Scientist: The target is MntR from Spirochaetota, a transcriptional regulator, possibly just one domain of it. Its sequence is: MQEHTPLTESLEDYLEEIYVLEKKNGSARVKDIAAALHVRYPSVTSALQALTKRGLVNYEPYGLVTLTDEGRIEAVRVTQKHRLLKSFLINVLGLPADIADENACHMEHAISKDVHFRLQQFLKYLHISGCIDADWIVDFQNFCTKDKAAARQKNDLDAYFADSGFSLLPKDE

The starting design, a 63-residue minibinder, is: PPETPRERYVRRMERRINDAYDEAVEKFVQYADNRGFSQEQILKVLKKLREEAERKIREVRAQ

Predicted starting complex, target first:
């Protein structure tokens, strides 16, 4: 009887790292996985056992770890979500690459297939329509800088409420 | 001991074959997902890609 429990975020991180190591070295080893993910060996062996039970990896104790065909499909999907989200964060939102990479790692596990596909379509649309170019990115980054500077000038909370037009009470009363 | 020239050739060819396999898998999975292929259809293609890569590696090792 097949388990209906979805892969945890942790297990998807393991699949992605195994894929990276397999491309680099032909296989993954427990020590390399542990080093890459900054986890201890018992955590790695536990994850590999879970992935083996799901038919996603071939694991022999003390031995080499390789992906099954199904595991490779899942690893590729996670990697592609990461690339797409990172591109969005850098090229649309203008975030630094290190921040974008870290947050793409977190977001890739949360988005559904439908969201992933629509985001692909959105980025393609922005590219082919000409909406995203050097001028747009610069203009948006300039807006972000000016907006942040304005907020800092109103760092007194009481002055902020008085000047912003924002109120916790209805204006007409 | 240092790697012999034949061992170096085999290692290089295996890497090239595996790189081509990895690229083919990545391109096909994206193509198939965007077109709504079933998991079974995707697995059949991946199996064929893997078997072709394994066959080419066996040929390189036998030379």
């Amino acid at each position: 009887m097949q388990e209906h429990t979805p892969l945890t975020e942790s297990l998807e991180d393991y699949l992605e790292e195994i894929y990276v190591l397999e491309k680099k070295n032909g296989s993954a080893r427990v020590k390399d996985i542990a080093a890459a993910l900054h986890v201890r060996y018992p955590s790695v062996t536990s994850a590999l056992q879970a992935l083996t039970k799901r038919g996603l990896v071939n694991y022999e104790p003390y031995g080499l770890v390789t992906l099954t065909d199904e595991g490779r499909i899942e690893a590729v999907r996670v990697t592609q979500k990461h690339r797409l989200l990172k591109s969005f964060l850098i090229n649309v939102l203008g975030l630094p690459a290190d921040i974008a990479d870290e947050n793409a790692c977190h977001m890739e596990h949360a988005i559904s297939k439908d969201v992933h596909f629509r985001l692909q379509q959105f980025l393609k649309y922005l590219h082919i329509s000409g909406c995203i170019d050097a001028d747009w990115i610069v203009d948006f980054q300039n807006f972000c800088t000016k907006d942040k500077a304005a907020a800092r000038q109103k760092n007194d909370l009481d002055a902020y409420f008085a000047d912003s037009g924002f109120s916790l009470l209805p204006k007409d009363e | 001991p240092p790697e012999t020239p034949r061992e170096r050739y085999v290692r290089r060819m295996e890497r090239r074959i595996n790189d081509a396999y990895d690229e083919a898998v990545e391109k096909f999975v994206q193509y198939a997902d965007n077109r709504g292929f079933s998991q079974e259809q995707i697995l059949k293609v991946l199996k064929k890609l893997r078997e072709e890569a394994e066959r080419k590696i066996r040929e390189v090792r036998a030379q």

Where does it sit?

Colleague: Its two helices lie against a mostly helical site, including the target's Tyr19, Lys23 and the stretch from Asp69 to Gln80. All structures and binding changes here are computed, and none is confirmed by measurement. Each round alters the parent sequence, meaning the best binder design so far.

Scientist: The first round changes valine 29 to glutamine and arginine 50 to tyrosine. Val29 rests on the target's Ile73 and Val76, and Arg50 forms a salt bridge with its Asp69. Does this tend to improve or spoil binding?

Colleague: It is predicted to spoil it badly, and the binder cannot be placed reliably. A polar amide on a hydrophobic patch and a lost charge pair could both contribute.

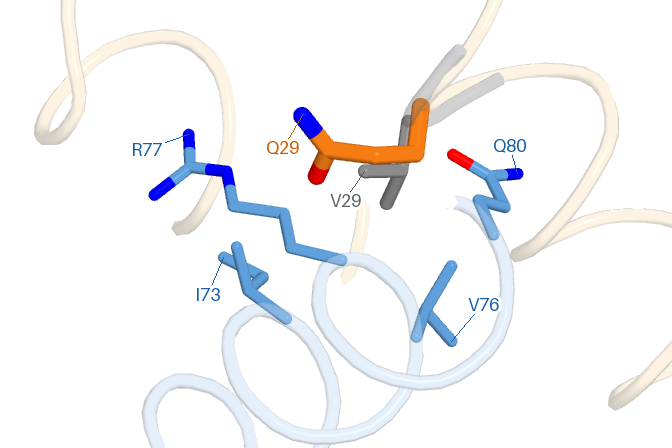
Valine 29 to glutamine, overlaid on the parent's pose near target Ile73, Val76, Arg77 and Gln80, with the old side chain gray, the new orange and target residues blue. Throughout, dashed lines are the polar contacts of just the one model drawn; the text follows the consensus of the predictions, so the two can differ.

Scientist: Take leucine 43 to glutamine with lysine 47 to leucine. Leu43 lies against the target's Asp69, Glu70 and Ile73, while Lys47 only grazes Asp69. Is binding gained or reduced?

Colleague: Greatly reduced, in the prediction, with no dependable pose. Losing hydrophobic cover over the target's Ile73 may matter, as may removing a positive charge near Asp69.

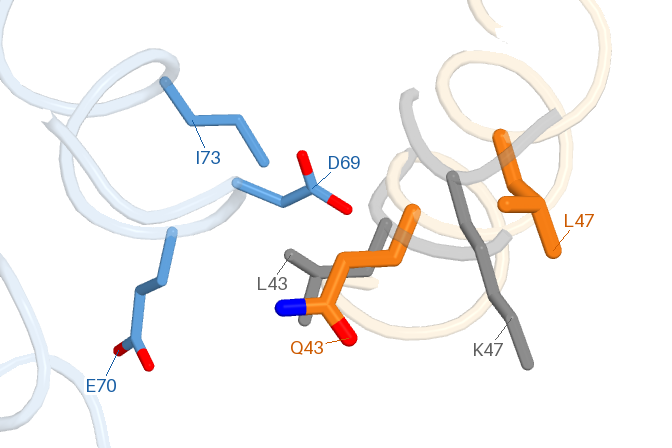
Leucine 43 to glutamine and lysine 47 to leucine, with target Asp69, Glu70 and Ile73.

Scientist: With only leucine 43 to methionine, against those same three residues, would the binder lose grip?

Colleague: Yes, its predicted grip loosens, and its position becomes uncertain. Methionine is hydrophobic too, so leucine's compact, branched shape probably matters.

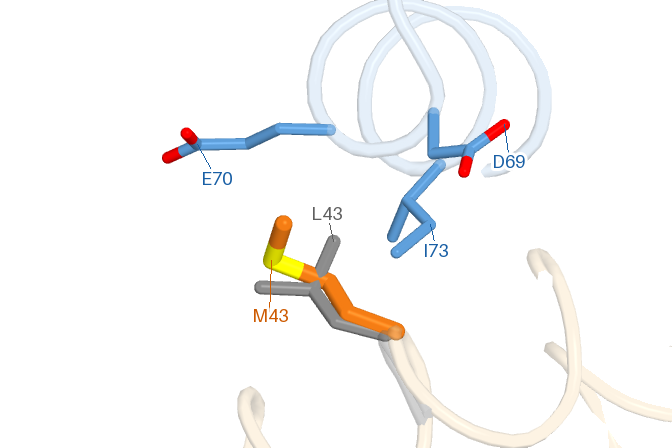
Leucine 43 to methionine, with target Asp69, Glu70 and Ile73.

Scientist: Does arginine 50 to asparagine, at the salt bridge to the target's Asp69, help or harm?

Colleague: It is expected to harm binding, and no clear pose emerges. Asparagine is short and neutral, so it presumably cannot replace arginine's reach and charge.

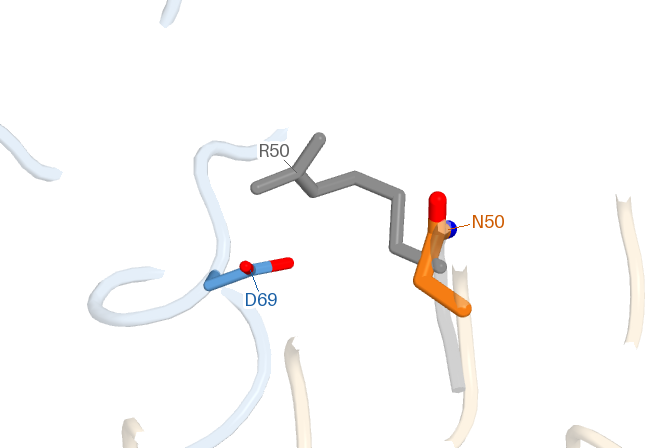
Arginine 50 to asparagine, with target Asp69.

Scientist: Now leucine 46 to phenylalanine with arginine 50 to glutamine. Leu46 touches the target's Asp69 and Ile73, beside Arg50's salt bridge. Is binding gained or reduced?

Colleague: Computed binding is reduced, and the placement is unreliable. Position 50 again loses its charge, which could be enough, so the ring's own effect is unknown.

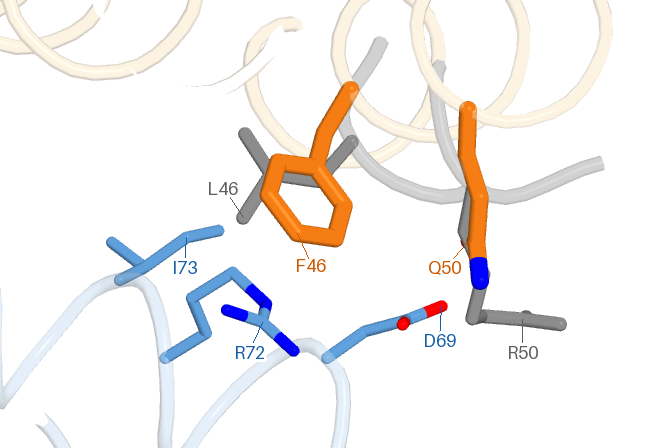
Leucine 46 to phenylalanine and arginine 50 to glutamine, with target Asp69, Arg72 and Ile73.

Scientist: Asn34 leans on the target's Phe117. Would asparagine 34 to histidine loosen the grip?

Colleague: No, the modelled grip tightens, and this becomes the parent sequence. His34 still meets Phe117, perhaps more favorably as ring against ring. The binder's Glu26 loses a salt bridge to the target's Arg83, though, so the contacts don't readily explain the gain.

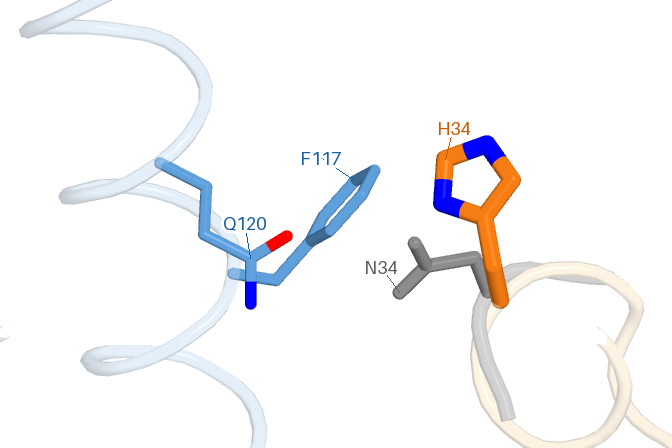
Asparagine 34 to histidine, with target Phe117 and Gln120.

Scientist: What about valine 29 to glutamine with leucine 46 to tyrosine? Both old residues touch the target's Ile73, with Val29 also on Val76 and Leu46 on Asp69. Does that improve or spoil binding?

Colleague: The prediction is that it spoils it severely, leaving no trustworthy pose. Both replacements bring polar groups to a hydrophobic patch, and tyrosine adds bulk. Either could be responsible.

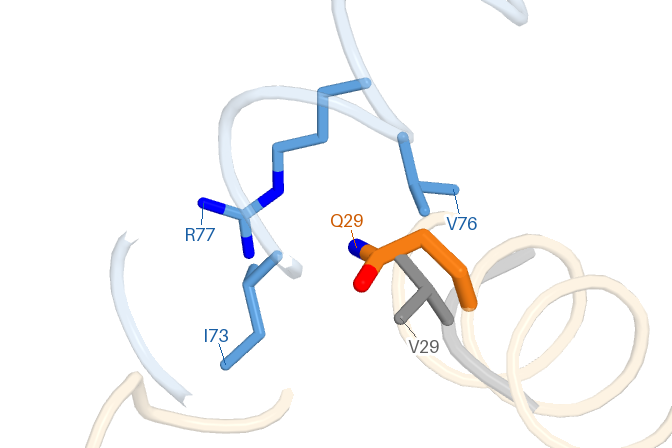
Valine 29 to glutamine, overlaid on the parent's pose, with target Ile73, Val76 and Arg77.

Scientist: Glu26 hydrogen-bonds to the target's Tyr19, lies against Tyr19 and Val76, and pairs with its Lys23. Is binding gained or reduced with glutamate 26 to aspartate?

Colleague: Predicted binding is reduced. Asp26 keeps the hydrogen bond and salt bridge but loses the packing against both residues. Glutamate's extra methylene seems to supply useful contact.

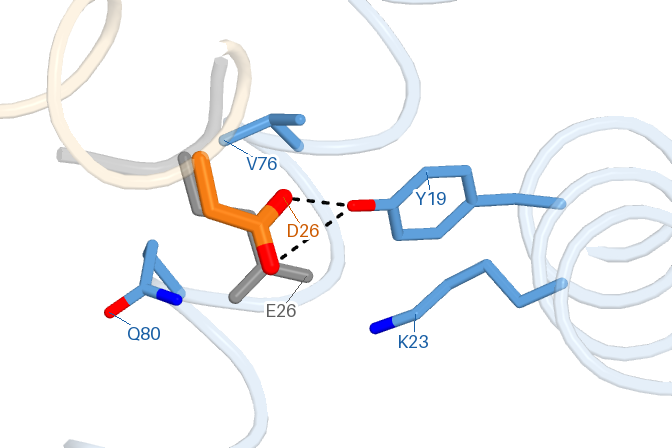
Glutamate 26 to aspartate, with target Tyr19, Lys23, Val76 and Gln80.

Scientist: Suppose we combine glutamate 26 to arginine, at that same spot, with leucine 43 to lysine, over the target's Asp69, Glu70 and Ile73. Would it lose grip?

Colleague: Yes, the expected grip is far looser, and the pose is unresolved. Arg26 may repel the target's Lys23, while Lys43 would put a charge beside Ile73. Their effects can't be separated.

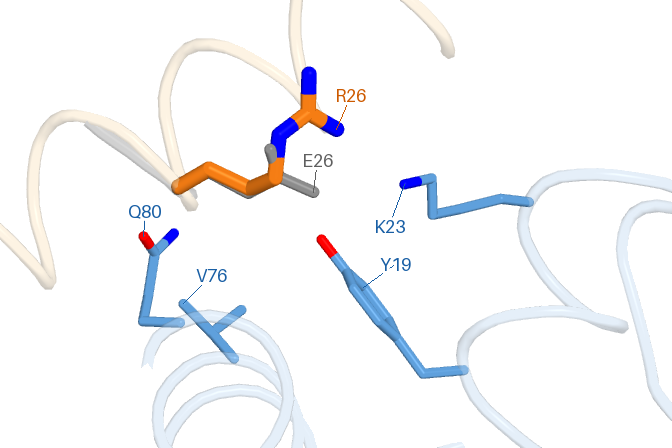
Glutamate 26 to arginine, overlaid on the parent's pose, with target Tyr19, Lys23, Val76 and Gln80.

Scientist: Next is arginine 16 to isoleucine with histidine 34 to asparagine. Arg16 has no lasting target contact, and His34 touches the target's Phe117. Does this help or harm?

Colleague: It seems to do neither in the prediction, so the parent sequence stays. Ile16 makes no stable contact either, and Asn34 meets Phe117. Histidine's earlier advantage may be modest, or Ile16 may offset its loss.

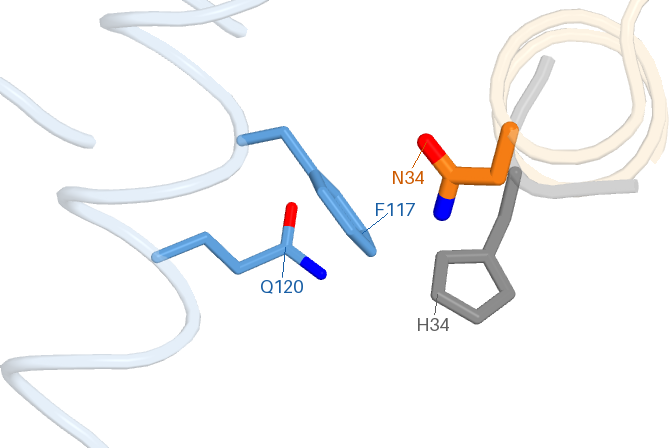
Histidine 34 to asparagine, with target Phe117 and Gln120.

Scientist: Is binding gained or reduced with leucine 43 to tyrosine, where leucine covers the target's Asp69, Glu70 and Ile73?

Colleague: Modelled binding is sharply reduced, with no reliable placement. The large ring probably doesn't fit. Together with methionine, this suggests a space closely matched to leucine.

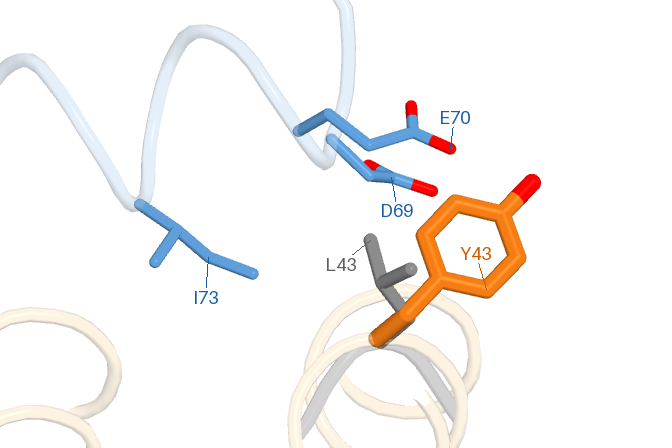
Leucine 43 to tyrosine, with target Asp69, Glu70 and Ile73.

Scientist: Ile42 also sits against the target's Ile73. Would isoleucine 42 to phenylalanine cost grip?

Colleague: Yes, a great deal of predicted grip. Phe42 still touches Ile73, but the binder's Gln30 loses contact with the target's Gln80, and its Gln39 loses a hydrogen bond to the target's Arg77. The extra bulk may push neighboring contacts apart.

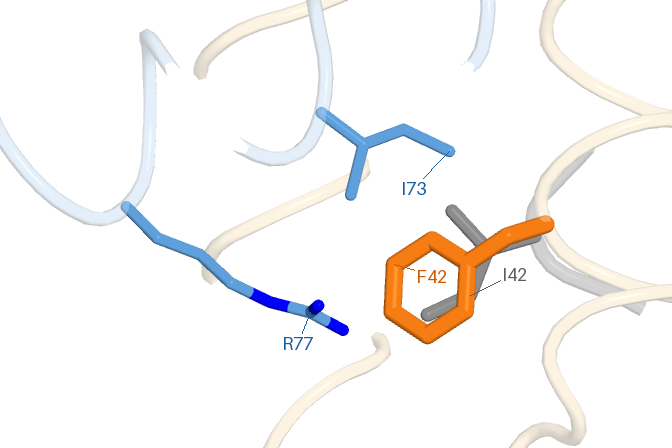
Isoleucine 42 to phenylalanine, with target Ile73 and Arg77.

Scientist: Consider glutamine 30 to alanine with glutamine 39 to tyrosine, the residues that hold those Gln80 and Arg77 contacts. Does that improve or spoil binding?

Colleague: Computed binding is about the same, and neither replacement is kept. Ala30 hardly reaches the target's Gln80, and Tyr39 trades the hydrogen bond for contact with target Glu3, Glu70 and Ile73. The binder's His34 gains a hydrogen bond to target Gln120 and its Glu40 meets target Met1, while its Val29 leaves Ile73. Gains and losses plausibly cancel.

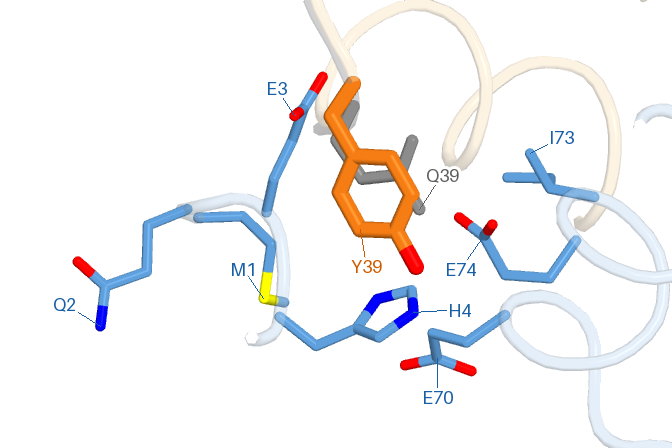
Glutamine 39 to tyrosine, with target residues including Glu3, Glu70, Ile73 and Glu74.

Scientist: And glutamine 39 to methionine alone, in place of that hydrogen bond to the target's Arg77: gained or reduced?

Colleague: Reduced, by prediction. Met39 touches the target's Ile73 instead, and the binder's Gln30 slips off target Gln80. Methionine apparently offers too little new contact to repay the lost bond.

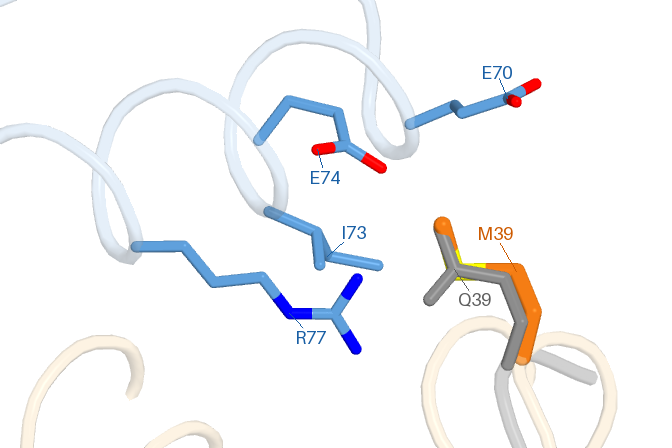
Glutamine 39 to methionine, with target Glu70, Ile73, Glu74 and Arg77.

Scientist: Now aspartate 22 to tyrosine with glutamine 39 to asparagine. Asp22 rests against the target's Lys23, and Gln39 bonds to its Arg77. Would the grip loosen?

Colleague: No, it is predicted to tighten, and both replacements enter the parent sequence. Tyr22 lies across the target's Tyr19, Glu22 and Lys23 and hydrogen-bonds to that Glu22, while Asn39 keeps the Arg77 bond. The binder's Arg15 gains hydrogen bonds to the backbone of target Lys23 and Lys24. However, its Val25 leaves the target's Arg72, and its Arg50 comes near that like charge. Tyrosine's broader contact is a plausible cause, but neither replacement is tested alone.

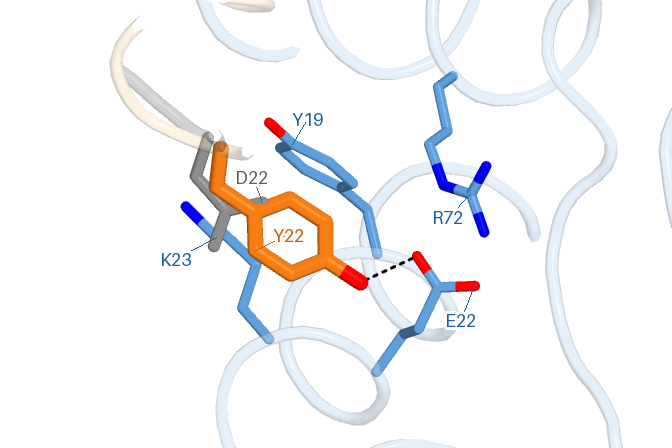
Aspartate 22 to tyrosine, with target Tyr19, Glu22, Lys23 and Arg72.

Scientist: Take tyrosine 22 to phenylalanine with glutamine 30 to glycine. Tyr22 has the contacts you just described, and Gln30 now only brushes the target's Gln80. Does this help or harm?

Colleague: It is expected to harm binding greatly. Phe22 lies on the same residues but has no hydroxyl to bond with the target's Glu22. Gly30 still makes little contact, and glycine may destabilize the helix. Either could account for the drop.

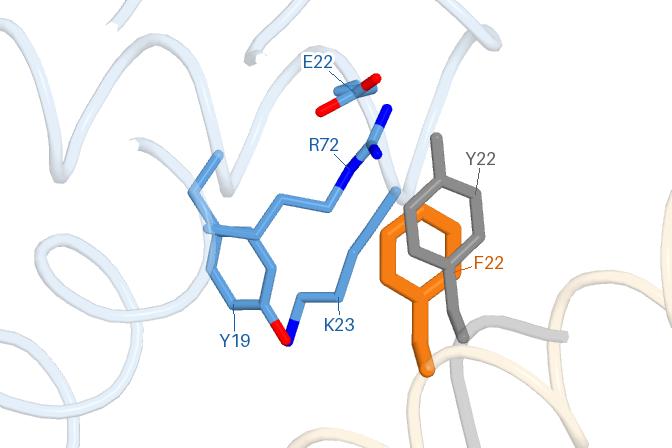
Tyrosine 22 to phenylalanine, with target Tyr19, Glu22, Lys23 and Arg72.

Scientist: Which design is best overall?

Colleague: The one carrying aspartate 22 to tyrosine, asparagine 34 to histidine and glutamine 39 to asparagine. It is predicted to bind far better than the start, with a confidently modelled interface. Its sequence is: PPETPRERYVRRMERRINDAYYEAVEKFVQYADHRGFSNEQILKVLKKLREEAERKIREVRAQ

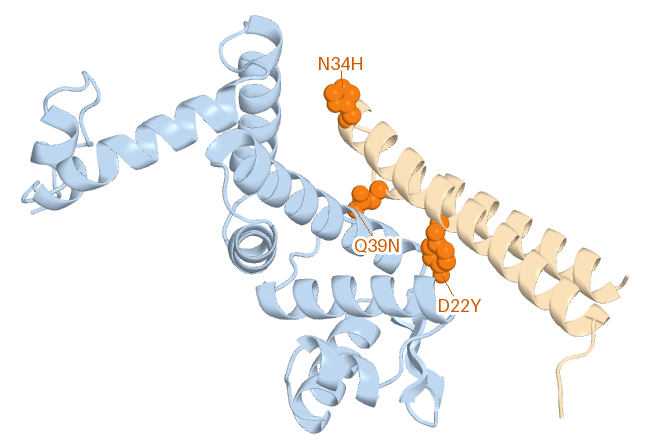
The final complex, with the target pale blue, the binder pale orange and side chains that differ from the start as orange spheres.

Scientist: So what does this target want from a binder?

Colleague: The predictions favor compact hydrophobic side chains around the target's Ile73: the binder's Val29, Ile42, Leu43 and Leu46. The evidence is firmest at 42 and 43, since 29 and 46 change only in pairs.

Around that core, they favor Arg50 facing the target's Asp69, the full length of Glu26 at target Tyr19 and Lys23, and an amide at 39 for target Arg77. Tyrosine at 22, bonded to the target's Glu22, looks useful, while histidine at 34 is less certain. The binder's Tyr21 and Asp33 hold the target's Arg72 and Arg77, respectively, but are never varied.

The predictions argue against aromatic bulk at 42 or 43, even methionine at 43, and shortening 26 or neutralizing 50. More tentatively, they also disfavor polar groups in the core and losing Tyr22's hydroxyl alongside a glycine in the helix.